# Reading a minibinder interface on succinate dehydrogenase assembly factor 2

A methionine in a surface loop offers a flexible, nonpolar side chain at a site otherwise rich in charged and polar groups. It belongs to our target, mitochondrial succinate dehydrogenase assembly factor 2 from Spirurina.

Target sequence: MRPHSRMLSGLGRFYSSTAVERTGEETEALRARLLYQSKKRGILENDIIIGGFAEEALSGMSREELLEYDSVINGEHMEWDLFYFMSGKKEPPKELQESAVFRRIRDYVKQKSVDVKP

Starting minibinder, 72 residues: ERRREAYRRLYNYFRREFNYLMRRYPESEEVKEAYRYLILAGRRARRRGEPFSREDIAVLARLLEELRRELQ

Predicted starting complex, target first:
Amino acid sequence: MRPHSRMLSGLGRFYSSTAVERTGEETEALRARLLYQSKKRGILENDIIIGGFAEEALSGMSREELLEYDSVINGEHMEWDLFYFMSGKKEPPKELQESAVFRRIRDYVKQKSVDVKP
Amino acid sequence: ERRREAYRRLYNYFRREFNYLMRRYPESEEVKEAYRYLILAGRRARRRGEPFSREDIAVLARLLEELRRELQ
């Protein structure tokens, strides 16, 4: 991966890494994977919350936002904990509190008033 | 309660491993199928209020080993 692409066929010096020139393909694959995983959570409540959020939000996310979203929904939290954090039934850990993407999911839940009785 | 803790650790282990494969090989149908099995096994355990069955653990472990071998 040669950014140097500097290389810039015609540019000067960009020290950008890698994938920038190809981000559309890589980013679109990431977006598609995250949409798939958002709809396949393993508990109905999260299928609805995370799947519904993804249907509305993923198309507008930058690559950086998609990577943050990936860390939120596919991180180390079990699905039940993630549900309690997103629904406000339990205080989320600090890294989720500081995540803008997580706050967007929280706002989505509040605005939709999602009732996930299976 | 010790079984609930063991379940949590096993779930986290398989989740981490299959998410790595999904990130690395997002177009692989075999990885998607294994991921789907993990999700369904988790639904089965949750519905029963119990850990993964021995059968599901064995299947998940075999799938992971096979994918690692095939995708190296």
């Amino acid at each position: 991966m040669r950014p140097h692409s500097r290389m810039l066929s015609g540019l000067g010096r960009f020290y950008s890494s890698t994938a920038v020139e190809r981000t559309g393909e890589e980013t679109e694959a990431l977006r598609a994977r995250l949409l798939y995983q958002s709809k396949k959570r393993g508990i109905l409540e999260n299928d609805i919350i995370i799947g519904g959020f993804a249907e509305e939000a993923l198309s507008g996310m930058s690559r950086e936002e998609l990577l943050e979203y990936d860390s939120v929904i596919n991180g180390e939290h079990m699905e039940w904990d993630l549900f309690y954090f997103m629904s406000g039934k339990k205080e989320p850990p600090k890294e989720l509190q500081e995540s803008a993407v997580f706050r967007r999911i929280r706002d989505y839940v509040k605005q939709k008033s999602v009732d996930v009785k299976p | 309660e010790r079984r609930r803790e063991a379940y949590r650790r096993l779930y986290n282990y398989f989740r981490r491993e299959f998410n790595y494969l999904m990130r690395r090989y997002p177009e692989s149908e075999e990885v998607k199928e294994a991921y789907r099995y993990l999700i369904l096994a988790g639904r089965r355990a949750r519905r029963r209020g119990e850990p993964f069955s021995r059968e599901d653990i064995a299947v998940l472990a075999r799938l992971l080993e096979e994918l690692r071998r095939e995708l190296q």

That methionine is target M78, and the early turns of binder helix 1 rest against it. The helix continues past target N74, Q37 and R33, while binder helix 2 meets target Q37, R41, G42 and W80.

All structures and outcomes here are computed rather than measured, so real binding may differ. Each candidate adds one mutation to the running best, initially the starting design, and is compared with it.

## Around target M78 and W80

Q: Binder R8, on helix 1, lies against target M78 and forms a salt bridge with D81. What does R8K do?

A: It is predicted to be tolerated, and the running best is unchanged. The binder shifts, K8 meets target W80, and binder Y7 and Y11 leave M78. New contacts may offset the losses: binder N12 reaches M78, and binder R46 pairs with target E45.

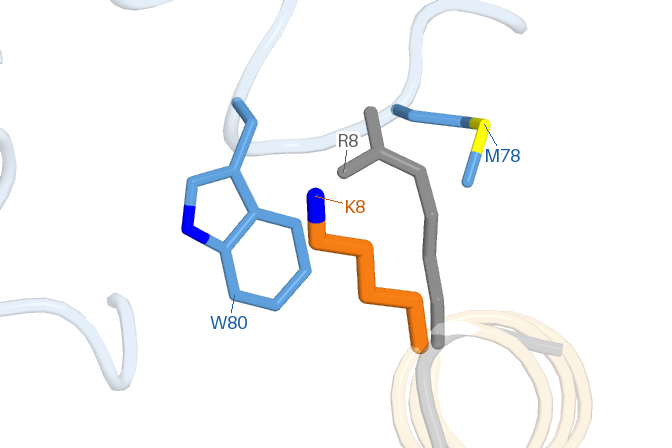
R8K near target M78 and W80, with the old side chain gray, the new one orange and target residues blue. Throughout, dashed lines are the polar contacts of just the one model drawn; the text goes by what most predictions agree on, which may be fewer bonds.

Q: On helix 2, binder R46 rests against target W80. How does R46M fare?

A: The mutation is predicted to be advantageous and is carried forward. M46 only grazes target G42 and I43, but the binder resettles and its R43 gains a hydrogen bond to the backbone of target R41. The benefit may come more from this repositioning than from methionine's own contacts.

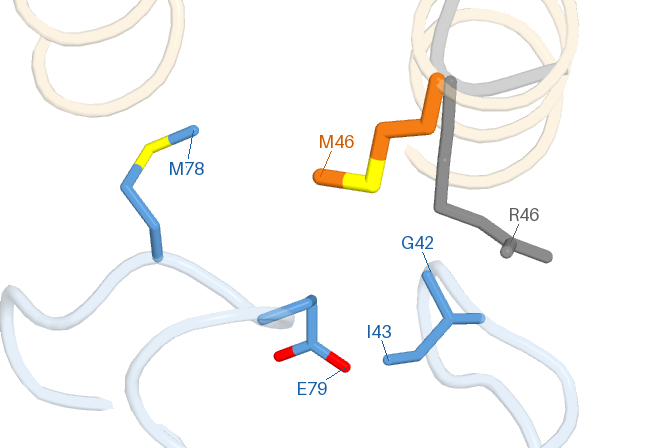
R46M beside target G42, I43, M78 and E79.

## Facing target K40 and Q37

Q: Binder I39, on helix 2, now sits against target K40. What follows from I39R?

A: It is predicted to be severely damaging, and the binder can no longer be placed reliably. A plausible cause is that a longer, positive side chain fits poorly beside target K40 and R41, both positive themselves.

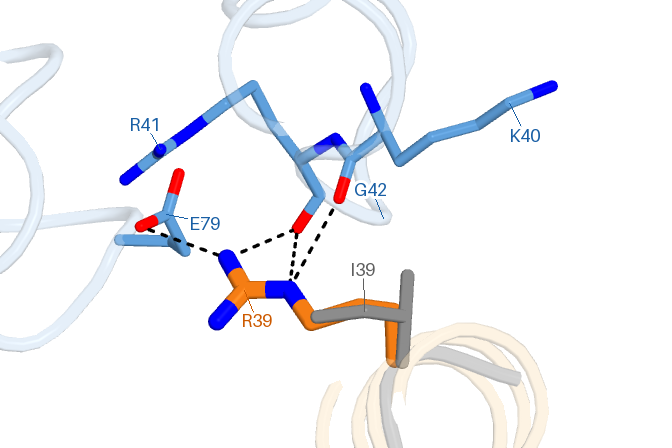
I39R with target K40, R41, G42 and E79.

Q: Binder N19, on helix 1, hydrogen-bonds to target Q37 and touches N74. Suppose we shorten it with N19S?

A: The change is predicted to be highly damaging, leaving the binding arrangement uncertain. Serine can form hydrogen bonds, but probably lacks the reach and geometry of the asparagine amide.

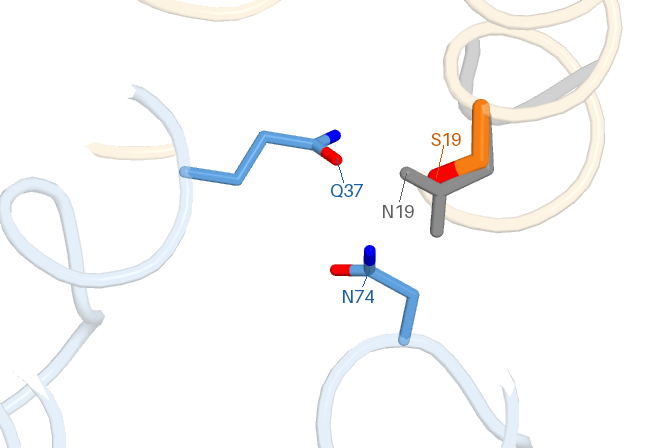
N19S overlaid on the earlier pose, with target Q37 and N74.

Q: N19Q keeps the amide that meets target Q37 and N74, and adds a carbon. What do you expect?

A: This too is predicted to be severely damaging, and no dependable complex emerges. Since both shorter and longer polar residues do badly, the exact placement of the amide seems to matter.

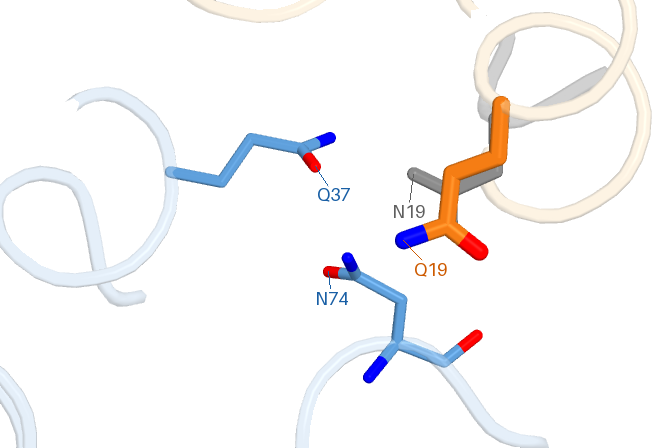
N19Q overlaid on the earlier pose, with target Q37 and N74.

Q: Late in helix 1, binder M22 lies across target R33, Y36 and Q37. How about M22D, which puts a negative charge near that arginine?

A: The swap is predicted to be severely damaging, with no trustworthy placement of the binder. Aspartate is short and costly to remove from water, so it probably cannot cover the surface that methionine does.

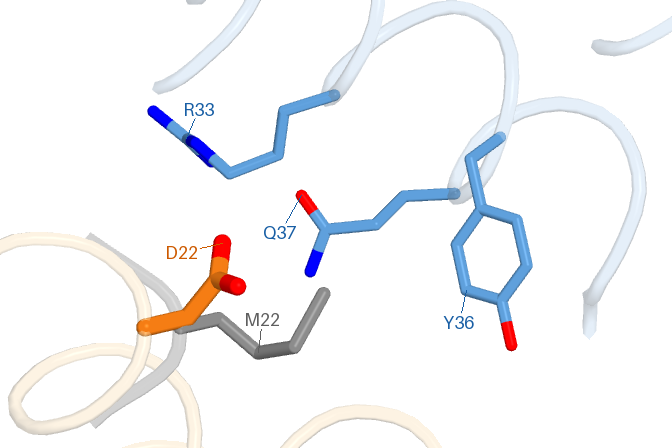
M22D overlaid on the earlier pose, with target R33, Y36 and Q37.

## The loop around target G42

Q: Binder R43, on helix 2, hydrogen-bonds to the target R41 backbone, touches G42 and forms a salt bridge with D47. What happens with R43H?

A: It is predicted to be damaging. H43 hydrogen-bonds to D47, and in the shifted pose binder Y11 and Y35 find new bonds to the target backbone. However, helix 1 loses contacts with target I73, E76 and M78. These losses and the missing D47 salt bridge apparently outweigh the gains.

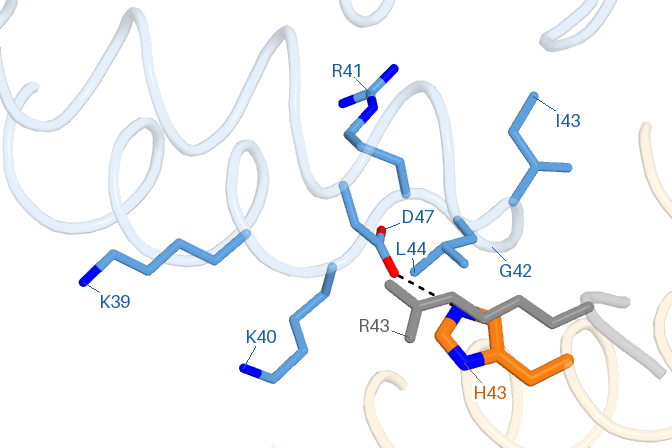
R43H with target K39 through L44 and D47.

Q: Return to binder I39, against target K40. What does an aromatic ring do in I39F?

A: The ring is predicted to be damaging. F39 spreads over target K40, R41, G42 and D47, but the binder moves and its R43 loses the bond to the R41 backbone. Together with I39R, this suggests that larger side chains fit poorly here, even when they touch more of the target.

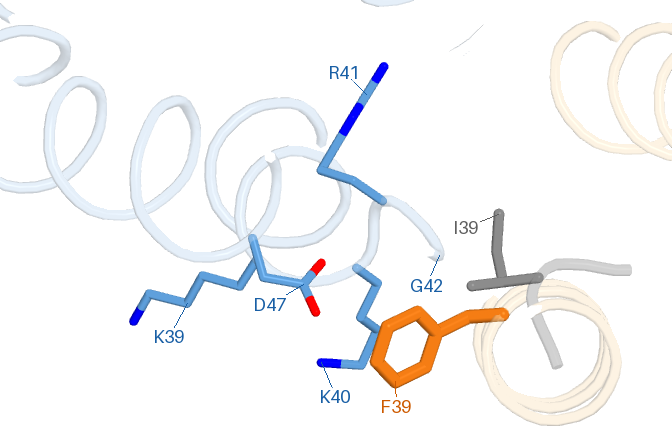
I39F among target K39, K40, R41, G42 and D47.

## Outside the contact surface

Q: Binder E65, on helix 3, has no lasting contact with the target. Does E65L matter?

A: It is predicted to be tolerated, ranking about level with the running best, and is not kept. L65 likewise finds no regular partner, although the pose shifts and binder R16 loses a salt bridge with target E76.

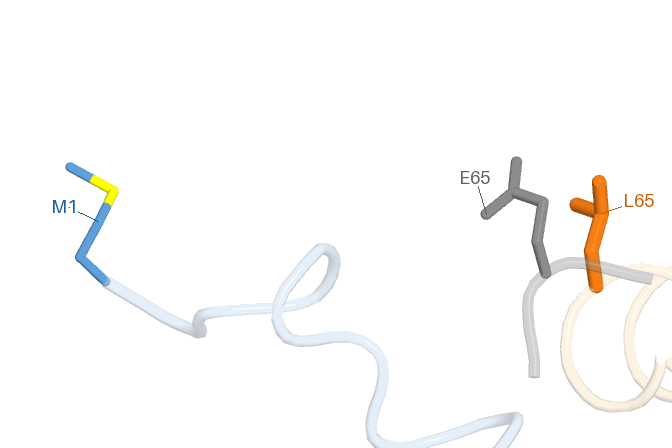
E65L with target M1.

Q: Binder E17, on helix 1, also lacks a consistent target partner. What about E17Y?

A: This candidate is predicted to be damaging. Y17 makes no stable contact, while the binder shifts and its I39 picks up target R41. The contacts do not explain the decline.

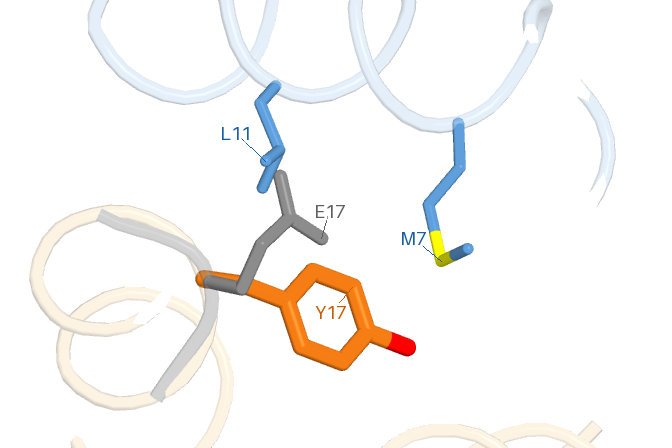
E17Y with target M7 and L11.

## Around target Y36, K40 and R41

Q: Binder R15, on helix 1, sits near the like charge of target R41, hydrogen-bonds to the I73 backbone and pairs with E79. How does neutral R15L compare?

A: Leucine is predicted to be damaging. The pose changes and L15 holds on to nothing in the target. Losing arginine's polar contacts seems to cost more than any relief from repulsion repays.

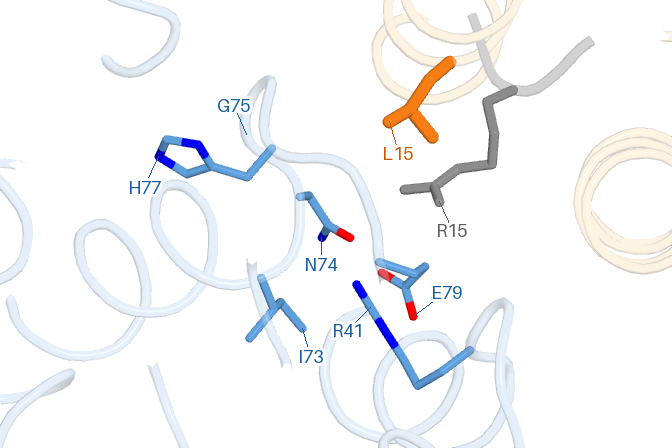
R15L with target R41, I73, N74, G75, H77 and E79.

Q: Binder Y35, on helix 2, leans on target Y36 and Q37 and hydrogen-bonds to the latter. What comes of Y35H?

A: It is predicted to be severely damaging, and the binder's position becomes uncertain. The smaller ring probably cannot span the gap that tyrosine fills.

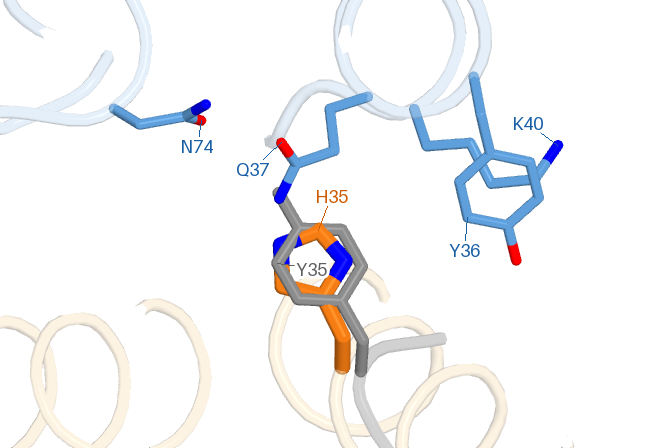
Y35H overlaid on the earlier pose, with target Y36, Q37, K40 and N74.

Q: Next door, binder R36 lies close to the positive charge of target K40. What is the effect of R36Y?

A: Predicted to be advantageous, it joins R46M in the running best. The new tyrosine rests against K40, while binder K32 gains packing and a backbone hydrogen bond with target Y36. The likely gain is that a repelling charge gives way to a surface the lysine can lie along.

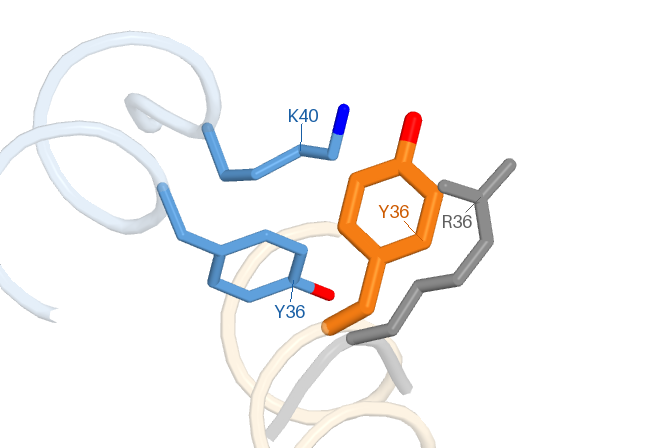
Binder R36Y beside target Y36 and K40.

Q: With binder Y36 now against target K40, where does Y36Q take us?

A: Glutamine is predicted to be damaging. It only brushes target Y36 and K40, and binder K32 loses its backbone hydrogen bond, although binder Y35 gains a bond to target Q37. Since glutamine is also neutral, the ring itself appears to contribute.

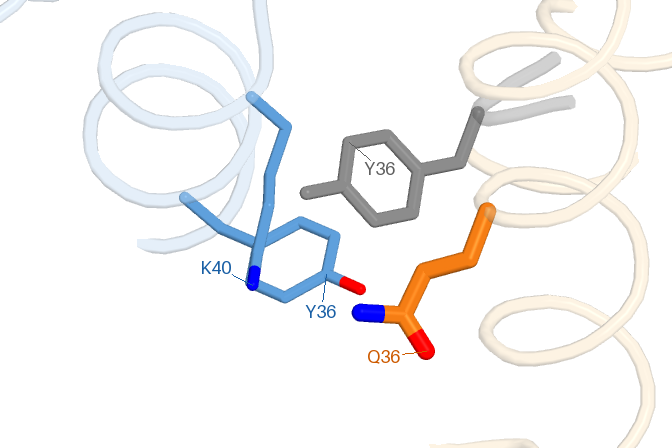
Binder Y36Q beside target Y36 and K40.

Q: Binder N19 still bonds to target Q37 and touches N74. What if it becomes a long, charged residue through N19K?

A: The result is predicted to be severely damaging, with no convincing bound arrangement. Serine, glutamine and lysine all fare badly, which suggests a site closely matched to asparagine's size and hydrogen bonding.

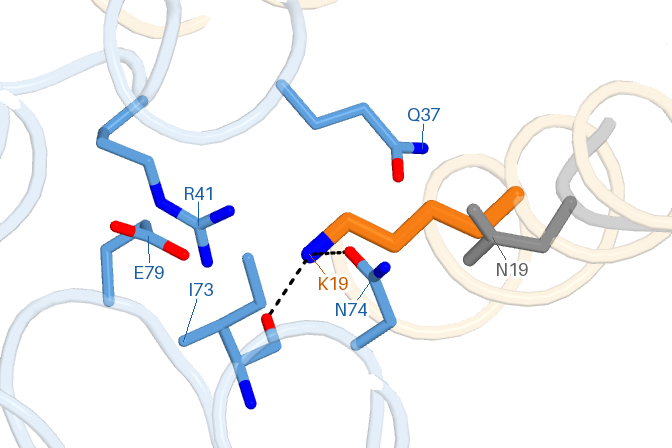
N19K with target Q37, R41, I73, N74 and E79.

Q: Binder Y35 rests on target Q37 and now has a tyrosine next to it. How does Y35H behave in this setting?

A: Again it is predicted to be highly damaging. H35 makes only glancing contact with target Q37 and K40, supporting the idea that this position needs tyrosine's reach.

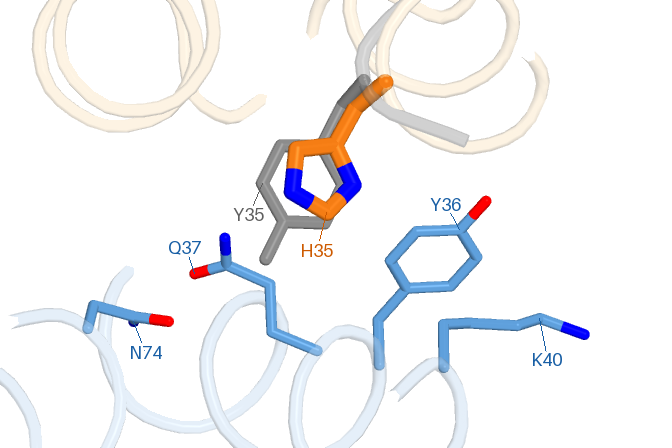
Y35H with target Y36, Q37, K40 and N74.

## The loop from target G75 to M78

Q: Binder R15, still near target R41, now hydrogen-bonds to the backbone of target I73 and G75. What does the small, polar R15S offer?

A: It is predicted to be damaging. S15 keeps no regular contact with the target, presumably because its hydroxyl falls well short of the backbone that arginine reaches.

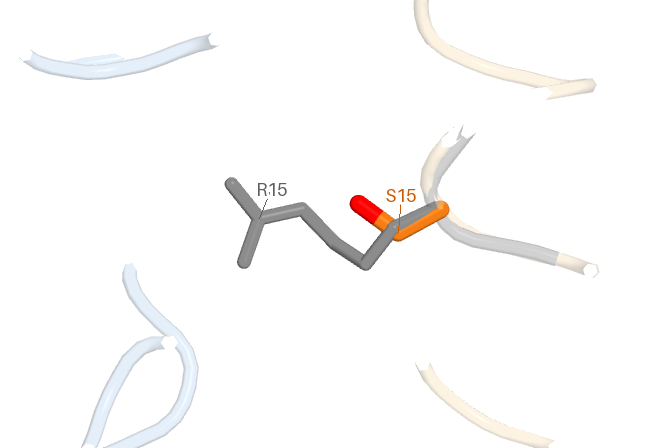
R15S, with no target residue close enough to be drawn.

Q: One turn earlier on helix 1, binder Y11 lies against target M78. How does Y11R turn out?

A: This mutation is predicted to be advantageous and enters the running best. R11 keeps the M78 contact and adds a hydrogen bond to the target H77 backbone, while binder Y20 and R24 meet target T23. Arginine probably suits this loop because its carbon stem can pack while its tip donates hydrogen bonds.

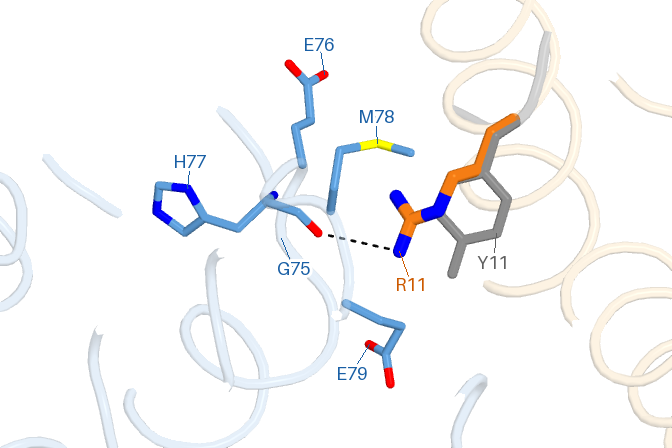
Y11R beside target G75 through E79.

Q: With R11 in place, binder R15 bonds to the target G75 backbone and remains near target R41. What would R15T do?

A: Threonine is predicted to be severely damaging, so R15 stays. T15 has no lasting partner, and binder R11, N12 and Y20 lose their respective contacts with target H77, E76 and T23. Like leucine and serine, threonine lacks arginine's long polar reach, which may help hold helix 1 in place.

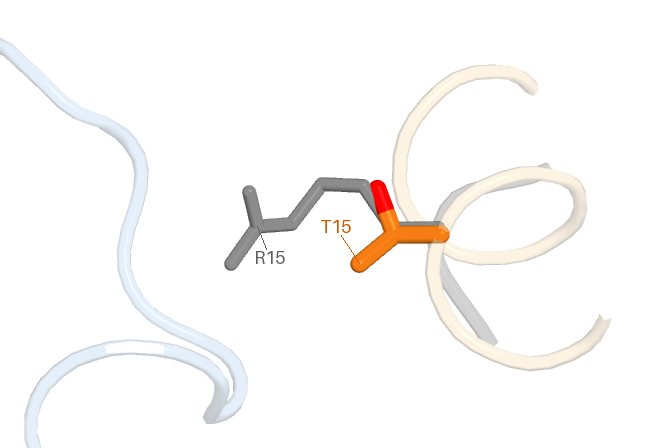
R15T, with no target residue near enough to be shown.

## The whole interface

The best design overall is R46M+R36Y+Y11R, a combination predicted to be strongly advantageous over the start, with a confidently modelled interface.

Final sequence: ERRREAYRRLRNYFRREFNYLMRRYPESEEVKEAYYYLILAGRRAMRRGEPFSREDIAVLARLLEELRRELQ

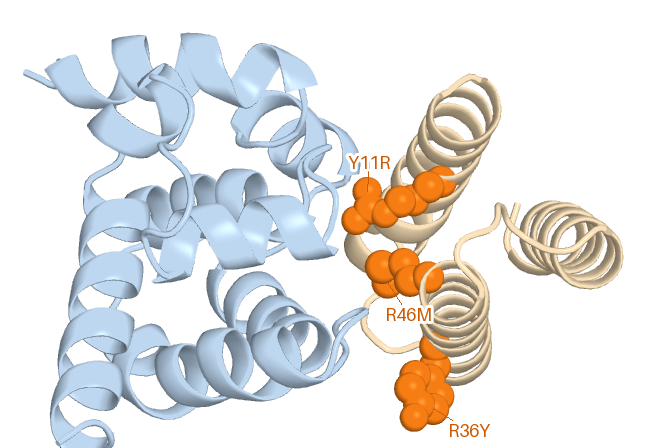
The final complex, with the target pale blue, the binder pale orange and the side chains changed by R46M+R36Y+Y11R as orange spheres.

So what does this target want? Around target Q37, the predictions favor a close fit: asparagine at binder position 19, a long nonpolar side chain such as methionine at 22, and tyrosine at 35. Beside target K40 they favor uncharged packing, with tyrosine at binder position 36 and a compact isoleucine at 39. At binder position 46, methionine is preferred to arginine, perhaps indirectly.

Arginine is favored where it reaches a polar partner: at binder positions 11 and 15 for the backbone of the target's G75 to M78 loop, and at 43 for target D47.

The predictions argue against positive charge facing target K40 and, on the binder, against extra bulk at 39, aspartate at 22, shorter side chains at 15, 35 or 43, and a change of length at 19.